The target is a DUF6233 domain-containing protein from Streptomyces.

Target sequence: MRTRRLPGRPPQPAPGWVVRPAPERRGRTVVHDAACRHAAGGGTELGTQEAMDALMRDGARACTDCDAAAVLVPALELGQGHG

Starting antibody Fv, with the heavy and light chains each numbered sequentially: VH: EVQLVQSGAEVKKPGASVKVSCKASGYNITKKATYWVRQAPGQGLEWIGEIFLEDDEKNFNEKFKSRATLTVDTSTSTAYLELSSLRSEDTAVYYCARGSRLDYWGQGTLVTVSS VL: DIQMTQSPSSLSASVGDRVTITCKASQNVGLNLAWFQQKPGKAPKGLIRSITTLESGVPSRFSGSGSGTDFTLTISSLQPEDFATYYCQQGGSDPITFGQGTKVEIK

This is the structural model for those sequences.
Amino acid sequence: MRTRRLPGRPPQPAPGWVVRPAPERRGRTVVHDAACRHAAGGGTELGTQEAMDALMRDGARACTDCDAAAVLVPALELGQGHG
Amino acid sequence: EVQLVQSGAEVKKPGASVKVSCKASGYNITKKATYWVRQAPGQGLEWIGEIFLEDDEKNFNEKFKSRATLTVDTSTSTAYLELSSLRSEDTAVYYCARGSRLDYWGQGTLVTVSS
Amino acid sequence: DIQMTQSPSSLSASVGDRVTITCKASQNVGLNLAWFQQKPGKAPKGLIRSITTLESGVPSRFSGSGSGTDFTLTISSLQPEDFATYYCQQGGSDPITFGQGTKVEIK
């Protein structure tokens, strides 16, 4: 598990992404942009590589309402090849 | 290109209901949330609620929750807001807007509630 | 509910002026802070999302800053088309709330 913020440091302006359980289906996960209001119910903050890794797991999807799908899915296709 | 086109102005009496439509084109309505916001004459913006089919979610401002119904007809790409038990304070321009970023807005629908 | 308080409620300015509008949230809203422009008879138009990110097509004279509860919209050199009402908006906590607006008028 990743530490979200070190004590005594100012907040990092952009961890980038959040992963949480998909609200519509048990056992599935969804990755959001860190500013996405659909992530307001909580989740785990991720950097970009961690978010791409999370999307490669079975049952993961990228939120289409925020930047997650538009940014991360093409990045996976260009940089990672087929997984 | 993305467009949201709303139904025309309505005049209603107190106690009636109104149903405002918002036809979306240029994107898949199931893949973006649809937000409803209103603005009374000379006033600021007030959120009514949202519907997001991908997450199977509807969320409402508690002020409206008992009177507002949000639906989407995917076959026509049209979102609807129905507001019941209208009062004069509900006189406003009603807007639909797309996505968590509210990046595209309909032109607005004036609903006038008067005796 | 998170209250969003804008300052000032209105201001008069000339073309070329630097304009600063502030927005204070009653609680931390994280990154979910946006700014909108509205002209009379028109729908609001998004200017800035996520505190600092300009929406597509928005001129670079617009900028956003801030964190936590205190946020600022700056117009570096006011243009004739910038006379409008500006709203901040938070979506980090339900209900979504807007500031009361700041009207920017011609001096």

Every structure and every effect on binding described here comes from computation, and none has been measured.

## Trial 1

Problem: What does heavy Y35V/S100W, in CDR-H1 and CDR-H3, do to the starting design?

Solution: Predicted binding is greatly reduced, and the starting design remains the incumbent. In that design, heavy Y35 lies against target R37 and hydrogen-bonds to it, while heavy S100 hydrogen-bonds to target D65 through both backbone and side chain. The variant cannot be placed reliably, so its contacts are unknown. Valine may be too short to reach the arginine, or tryptophan too bulky for the serine's space.

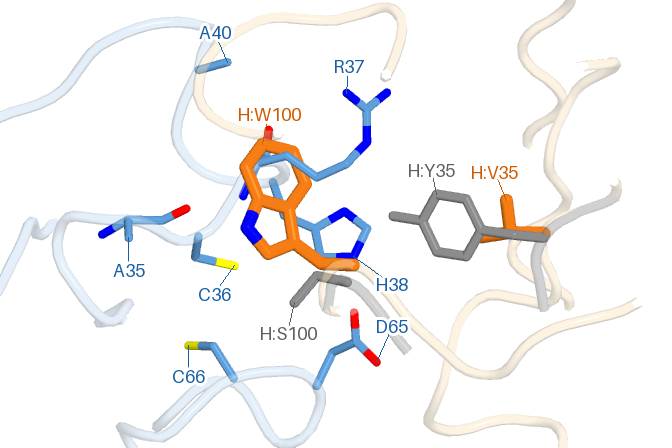
Heavy Y35V/S100W is laid onto the earlier pose near target R37, H38 and D65, with old side chains gray, new ones orange and target residues blue. Here and below, any dashes link polar atoms that lie close in one sampled model; the text counts only contacts that most of the models share.

## Trial 2

Problem: How does heavy K32Y/S100A, in the same two loops, compare with the incumbent?

Solution: The pair is disfavored by the calculation and is dropped. Heavy K32 ordinarily rests against target D65 and hydrogen-bonds to the backbone of target T64. Tyrosine removes a positive charge beside that aspartate, and alanine removes the hydroxyl that heavy S100 offers it. With no dependable pose for the variant, neither swap can be singled out.

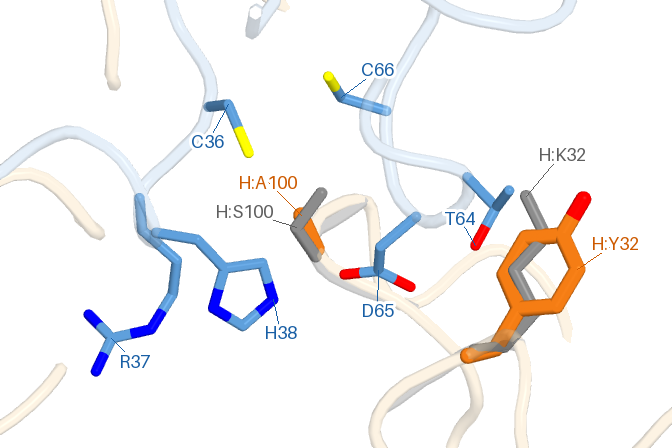
Heavy K32Y/S100A is laid onto the earlier pose near target T64 and D65.

## Trial 3

Problem: What follows from heavy D56G in CDR-H2?

Solution: Predicted binding is essentially unchanged, so the incumbent stays. The aspartate only grazes target E24, and glycine makes no consistent contact. This side chain seems to contribute little.

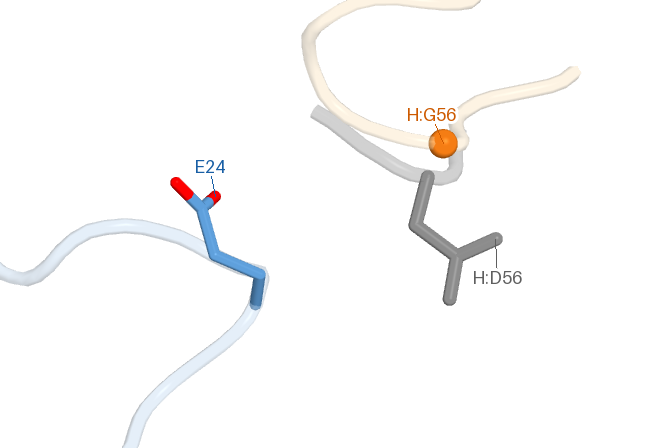
Heavy D56G is shown with target E24.

## Trial 4

Problem: How does heavy K32R fare together with light L33F/I96V, in CDR-L1 and CDR-L3?

Solution: The modelled interface improves, and this variant becomes the incumbent. Heavy R32 keeps the lysine's contact with target D65 and adds a salt bridge, an interaction that suits its broad, charged guanidinium group. In this pose, heavy positions 32 and 54 lose their hydrogen bonds to the backbone of target T64.

Light V96 touches target R37 as isoleucine did, and light position 33 has no regular target contact with either side chain. The salt bridge is a plausible source of the gain, but the swaps are not tested separately.

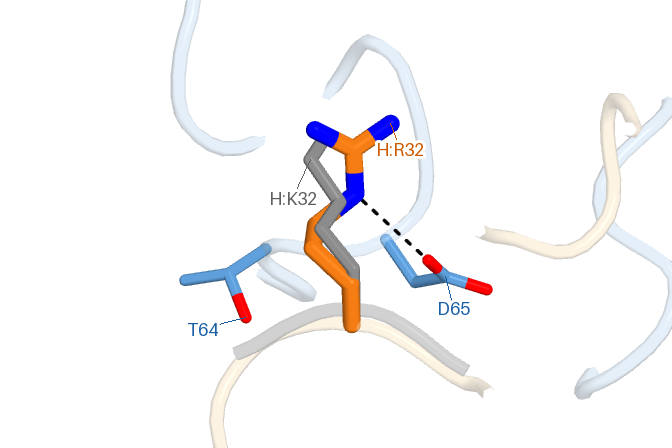
Heavy K32R is shown with target T64 and D65.

## Trial 5

Problem: What is the effect of light N32V in CDR-L1?

Solution: The variant is expected to be a stronger binder and takes over as the incumbent. Asparagine hydrogen-bonds to the backbone of target A35, whereas valine nestles against target A35 and R37. An alanine and the hydrocarbon stem of an arginine offer nonpolar surface, and covering it appears to be worth more than the lost hydrogen bond.

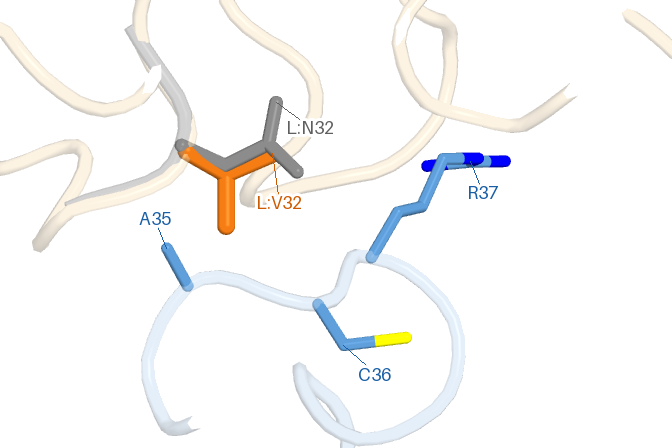
Light N32V is shown with target A35, C36 and R37.

## Trial 6

Problem: Where does heavy E57Q, in CDR-H2, combined with light V32T leave the design?

Solution: The calculation finds little difference, and neither swap is kept. Heavy Q57 touches target P23 just as glutamate did. Light T32, shaped much like valine, retains the contacts with target A35 and R37 and restores the hydrogen bond to the A35 backbone. Heavy E54 also regains its bond to the backbone of target T64. The added hydrogen bonds bring no net predicted gain, perhaps because polar groups must give up water to form them.

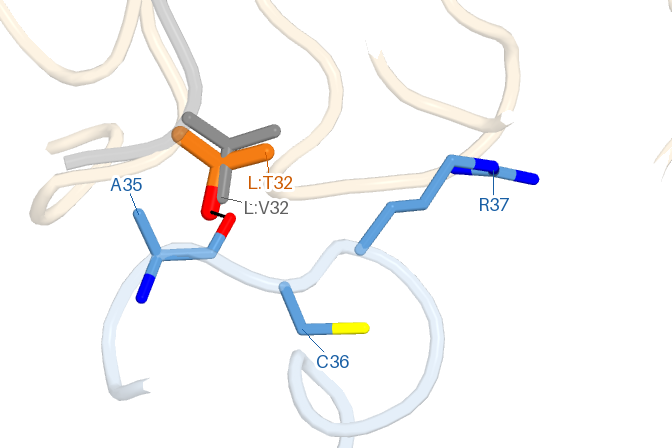
Light V32T is shown with target A35, C36 and R37.

## Trial 7

Problem: What happens with heavy R32S/Y35S/F52H, across CDR-H1 and CDR-H2?

Solution: The modelled interface deteriorates sharply, and the incumbent stands. Heavy R32, which here both pairs with target D65 and hydrogen-bonds to the target T64 backbone, gives way to a serine that only brushes them. Heavy S35 no longer reaches target R37. Heavy H52 hydrogen-bonds to target D65 but loses the phenylalanine's close fit against target H38 and D65.

Elsewhere, heavy E54, D56 and E57 lose contacts with target T64, E24 and P23, respectively. CDR-H3 gains contacts with target R37, H38 and C66, apparently too little to make up for shrinking these large side chains together.

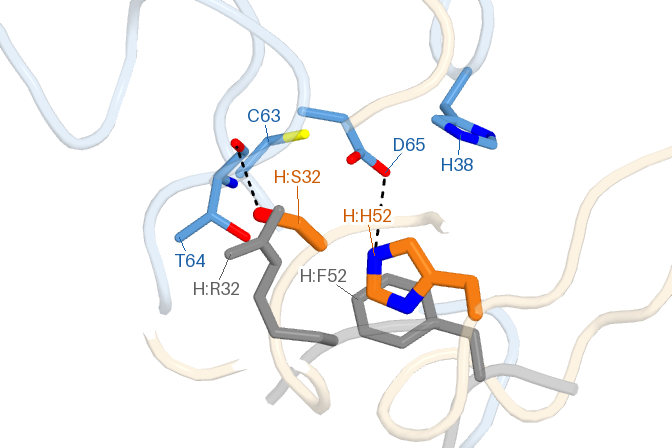
Heavy R32S/F52H is shown with target H38, C63, T64 and D65.

## Trial 8

Problem: Does light D94T, in CDR-L3, alter the prediction?

Solution: By the model, the variant is about as likely to bind as the incumbent, which is retained. The salt bridge from light D94 to target R37 becomes a hydrogen bond from threonine. A neutral polar partner may suffice because heavy E50 already supplies the arginine with a countercharge.

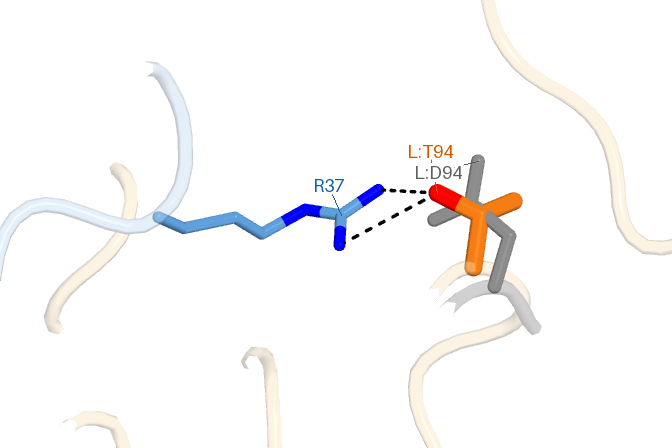
Light D94T is shown with target R37, with the old binder laid onto the new pose.

## Trial 9

Problem: What comes of heavy Y35F in CDR-H1?

Solution: Predicted binding is improved, making this the new incumbent. Phenylalanine gives up the tyrosine's hydrogen bond to target R37 but keeps a ring against it. Heavy S100 gains contact with target R37 and H38, while light V96 loses touch with R37.

The hydroxyl therefore looks dispensable, and removing it may let the target loop settle closer to CDR-H3. Valine and serine at heavy 35 both appear in variants predicted to be far weaker, which is consistent with a need for the ring, although both came with other swaps.

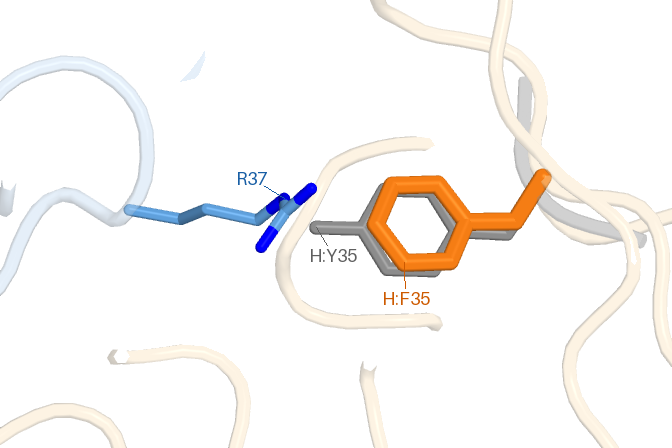
Heavy Y35F is shown with target R37.

## Trial 10

Problem: How does the design respond to heavy A33L in CDR-H1?

Solution: It is less likely to bind, by the model, so alanine stays. Leucine preserves the backbone hydrogen bond to target D65 and adds contact with target H38. However, heavy S100 loses target H38, heavy F35 loses target R37, and heavy D56 loses target E24. The larger side chain probably gains its contact by crowding out those of its neighbors.

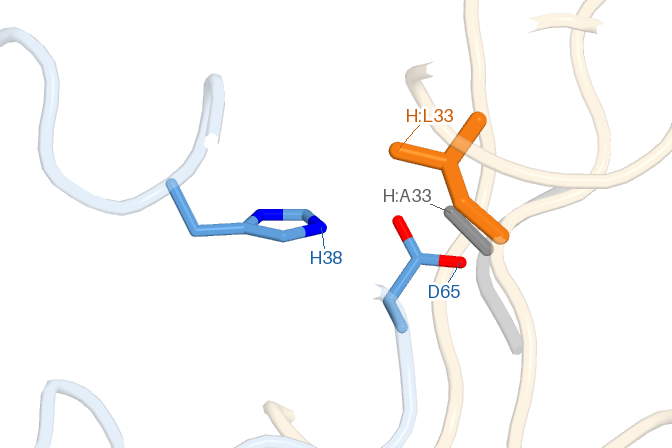
Heavy A33L is shown with target H38 and D65.

## Trial 11

Problem: What does light I51T do in CDR-L2?

Solution: The modelled interface is neither better nor worse, and the swap is not adopted. Neither side chain makes lasting contact with the target, so the change in polarity presumably has little to act on.

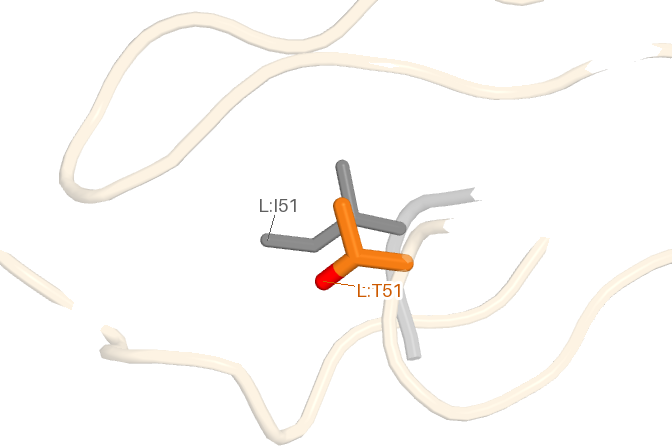
Light I51T is shown, with no target residue near enough to be drawn.

## Trial 12

Problem: How does heavy E50L/N59S, in CDR-H2, fare alongside light L31M, in CDR-L1?

Solution: This variant is expected to be a much weaker binder and is set aside. Heavy L50 still touches target R37 but cannot form the glutamate's salt bridge. Heavy position 59 only skims that arginine before and after. Light M31 keeps the leucine's contact with target A35 but loses target A34.

Heavy E57 leaves target P23 to pair with target R37 and hydrogen-bond to target H38, while heavy S100 loses its H38 contact and a hydrogen bond to target D65. Removing a countercharge from the enclosed arginine is a likely cause, though it is not isolated.

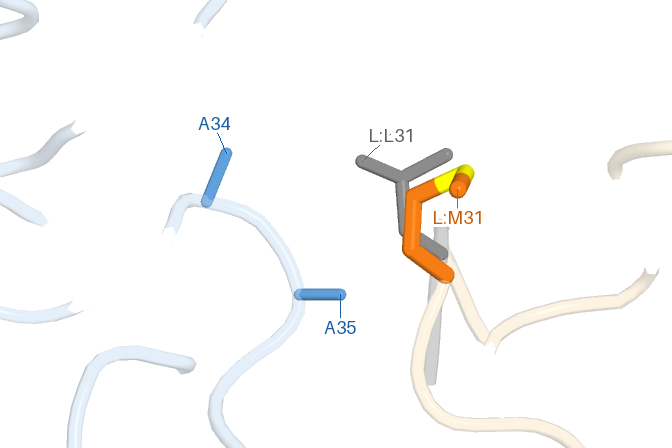
Light L31M is shown with target A34 and A35.

## Trial 13

Problem: What is predicted for heavy R101P in CDR-H3?

Solution: The calculation strongly disfavors it, and the incumbent holds. Heavy R101 forms a salt bridge with D67, in a helix of the target. Proline removes the charge and restricts the backbone, and either change could matter. The variant's position on the target is too uncertain to reveal any new contacts.

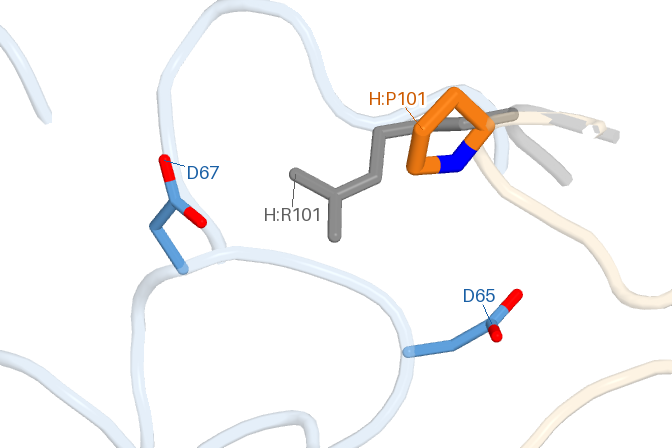
Heavy R101P is laid onto the earlier pose near target D65 and D67.

## Trial 14

Problem: What results from heavy E57T/S100A, in CDR-H2 and CDR-H3?

Solution: The design is more likely to bind, by the model, and becomes the incumbent. Heavy T57 keeps the contact with target P23. Heavy A100 loses the serine's side-chain hydrogen bond to target D65 but retains the backbone one, along with contact with target R37 and H38. Light V96 touches target R37 again.

A small nonpolar residue may suit heavy 100, and threonine removes a negative charge not far from target E24, but the credit cannot be divided. Heavy S100A also appears in trial 2, so that predicted loss may stem from heavy K32Y or from the different background.

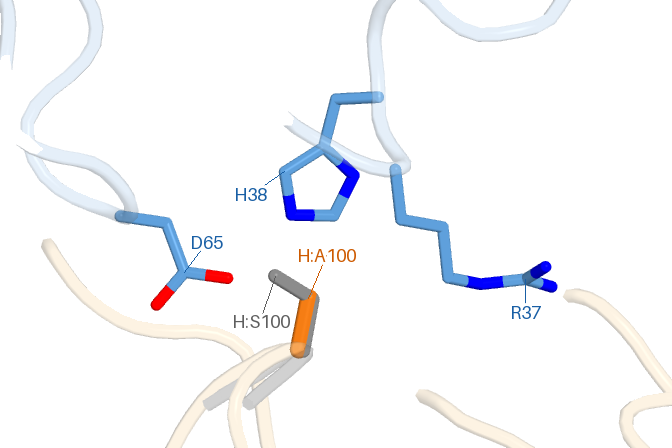
Heavy S100A is shown with target R37, H38 and D65.

## Trial 15

Problem: How does heavy R101E, in CDR-H3, compare with the incumbent?

Solution: Predicted binding is severely reduced, and arginine is kept. In the incumbent, heavy R101 forms salt bridges with target D33 and D67 and rests against target C66. The variant adopts a different pose, with heavy E101 touching target P23 instead. Repulsion from the aspartates is a reasonable explanation, and together with the proline result it suggests that a positive charge matters here.

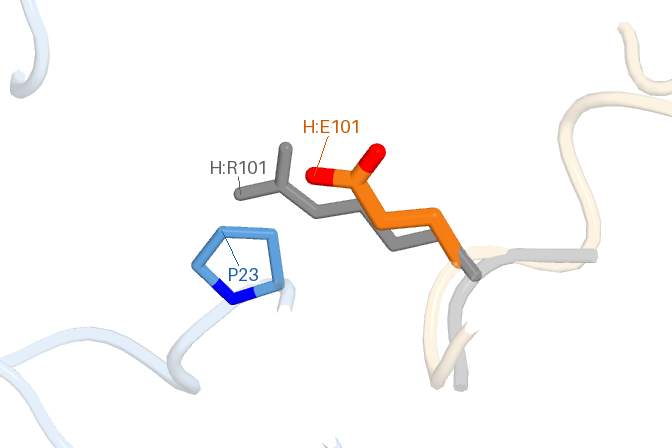
Heavy R101E is shown with target P23, with the old binder laid onto the new pose.

## What the predictions favor

The best design overall comes from trial 14 and carries heavy K32R/Y35F/E57T/S100A and light N32V/L33F/I96V. It is expected to be a much stronger binder than the starting design, and its interface is modelled with confidence.

Final sequence: VH: EVQLVQSGAEVKKPGASVKVSCKASGYNITKRATFWVRQAPGQGLEWIGEIFLEDDTKNFNEKFKSRATLTVDTSTSTAYLELSSLRSEDTAVYYCARGARLDYWGQGTLVTVSS VL: DIQMTQSPSSLSASVGDRVTITCKASQNVGLVFAWFQQKPGKAPKGLIRSITTLESGVPSRFSGSGSGTDFTLTISSLQPEDFATYYCQQGGSDPVTFGQGTKVEIK

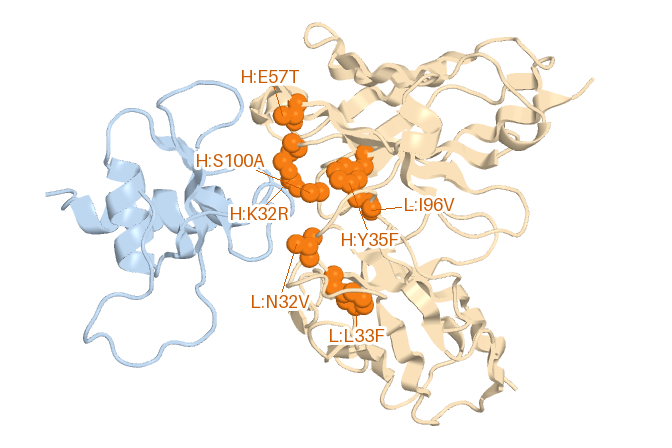
The whole final complex is shown with the target pale blue, the binder pale orange and the side chains that differ from the start as orange spheres.

The predictions favor surrounding target R37, a loop residue, with both countercharge and nonpolar surface. Heavy E50 supplies charge, light G91 a backbone hydrogen bond, and light 94 either aspartate or threonine. Phenylalanine is preferred to tyrosine at heavy 35, and a compact branched residue such as valine to asparagine at light 32, with light V96 alongside.

The target's aspartates appear to call for positive partners: heavy R32 for D65, heavy R101 for D33 and D67, and light framework R49 for D67. Heavy 33 and 100 reach target D65 through their backbones, and small side chains suit both.

The design also retains heavy F52 against target H38, light L31 against target A34 and A35, heavy K31 at target T64, and heavy E54 and D55 paired with target R61. None of these is tested alone, and the tolerant heavy 56 and light 51 seem to offer little.

The calculations argue against proline or glutamate at heavy 101 and extra bulk at heavy 33. Less directly, they warn against tryptophan at heavy 100 and against losing the charge at heavy 32 or 50 or the ring at heavy 35. Throughout, a close fit with matched charges tends to be favored over simply adding hydrogen bonds.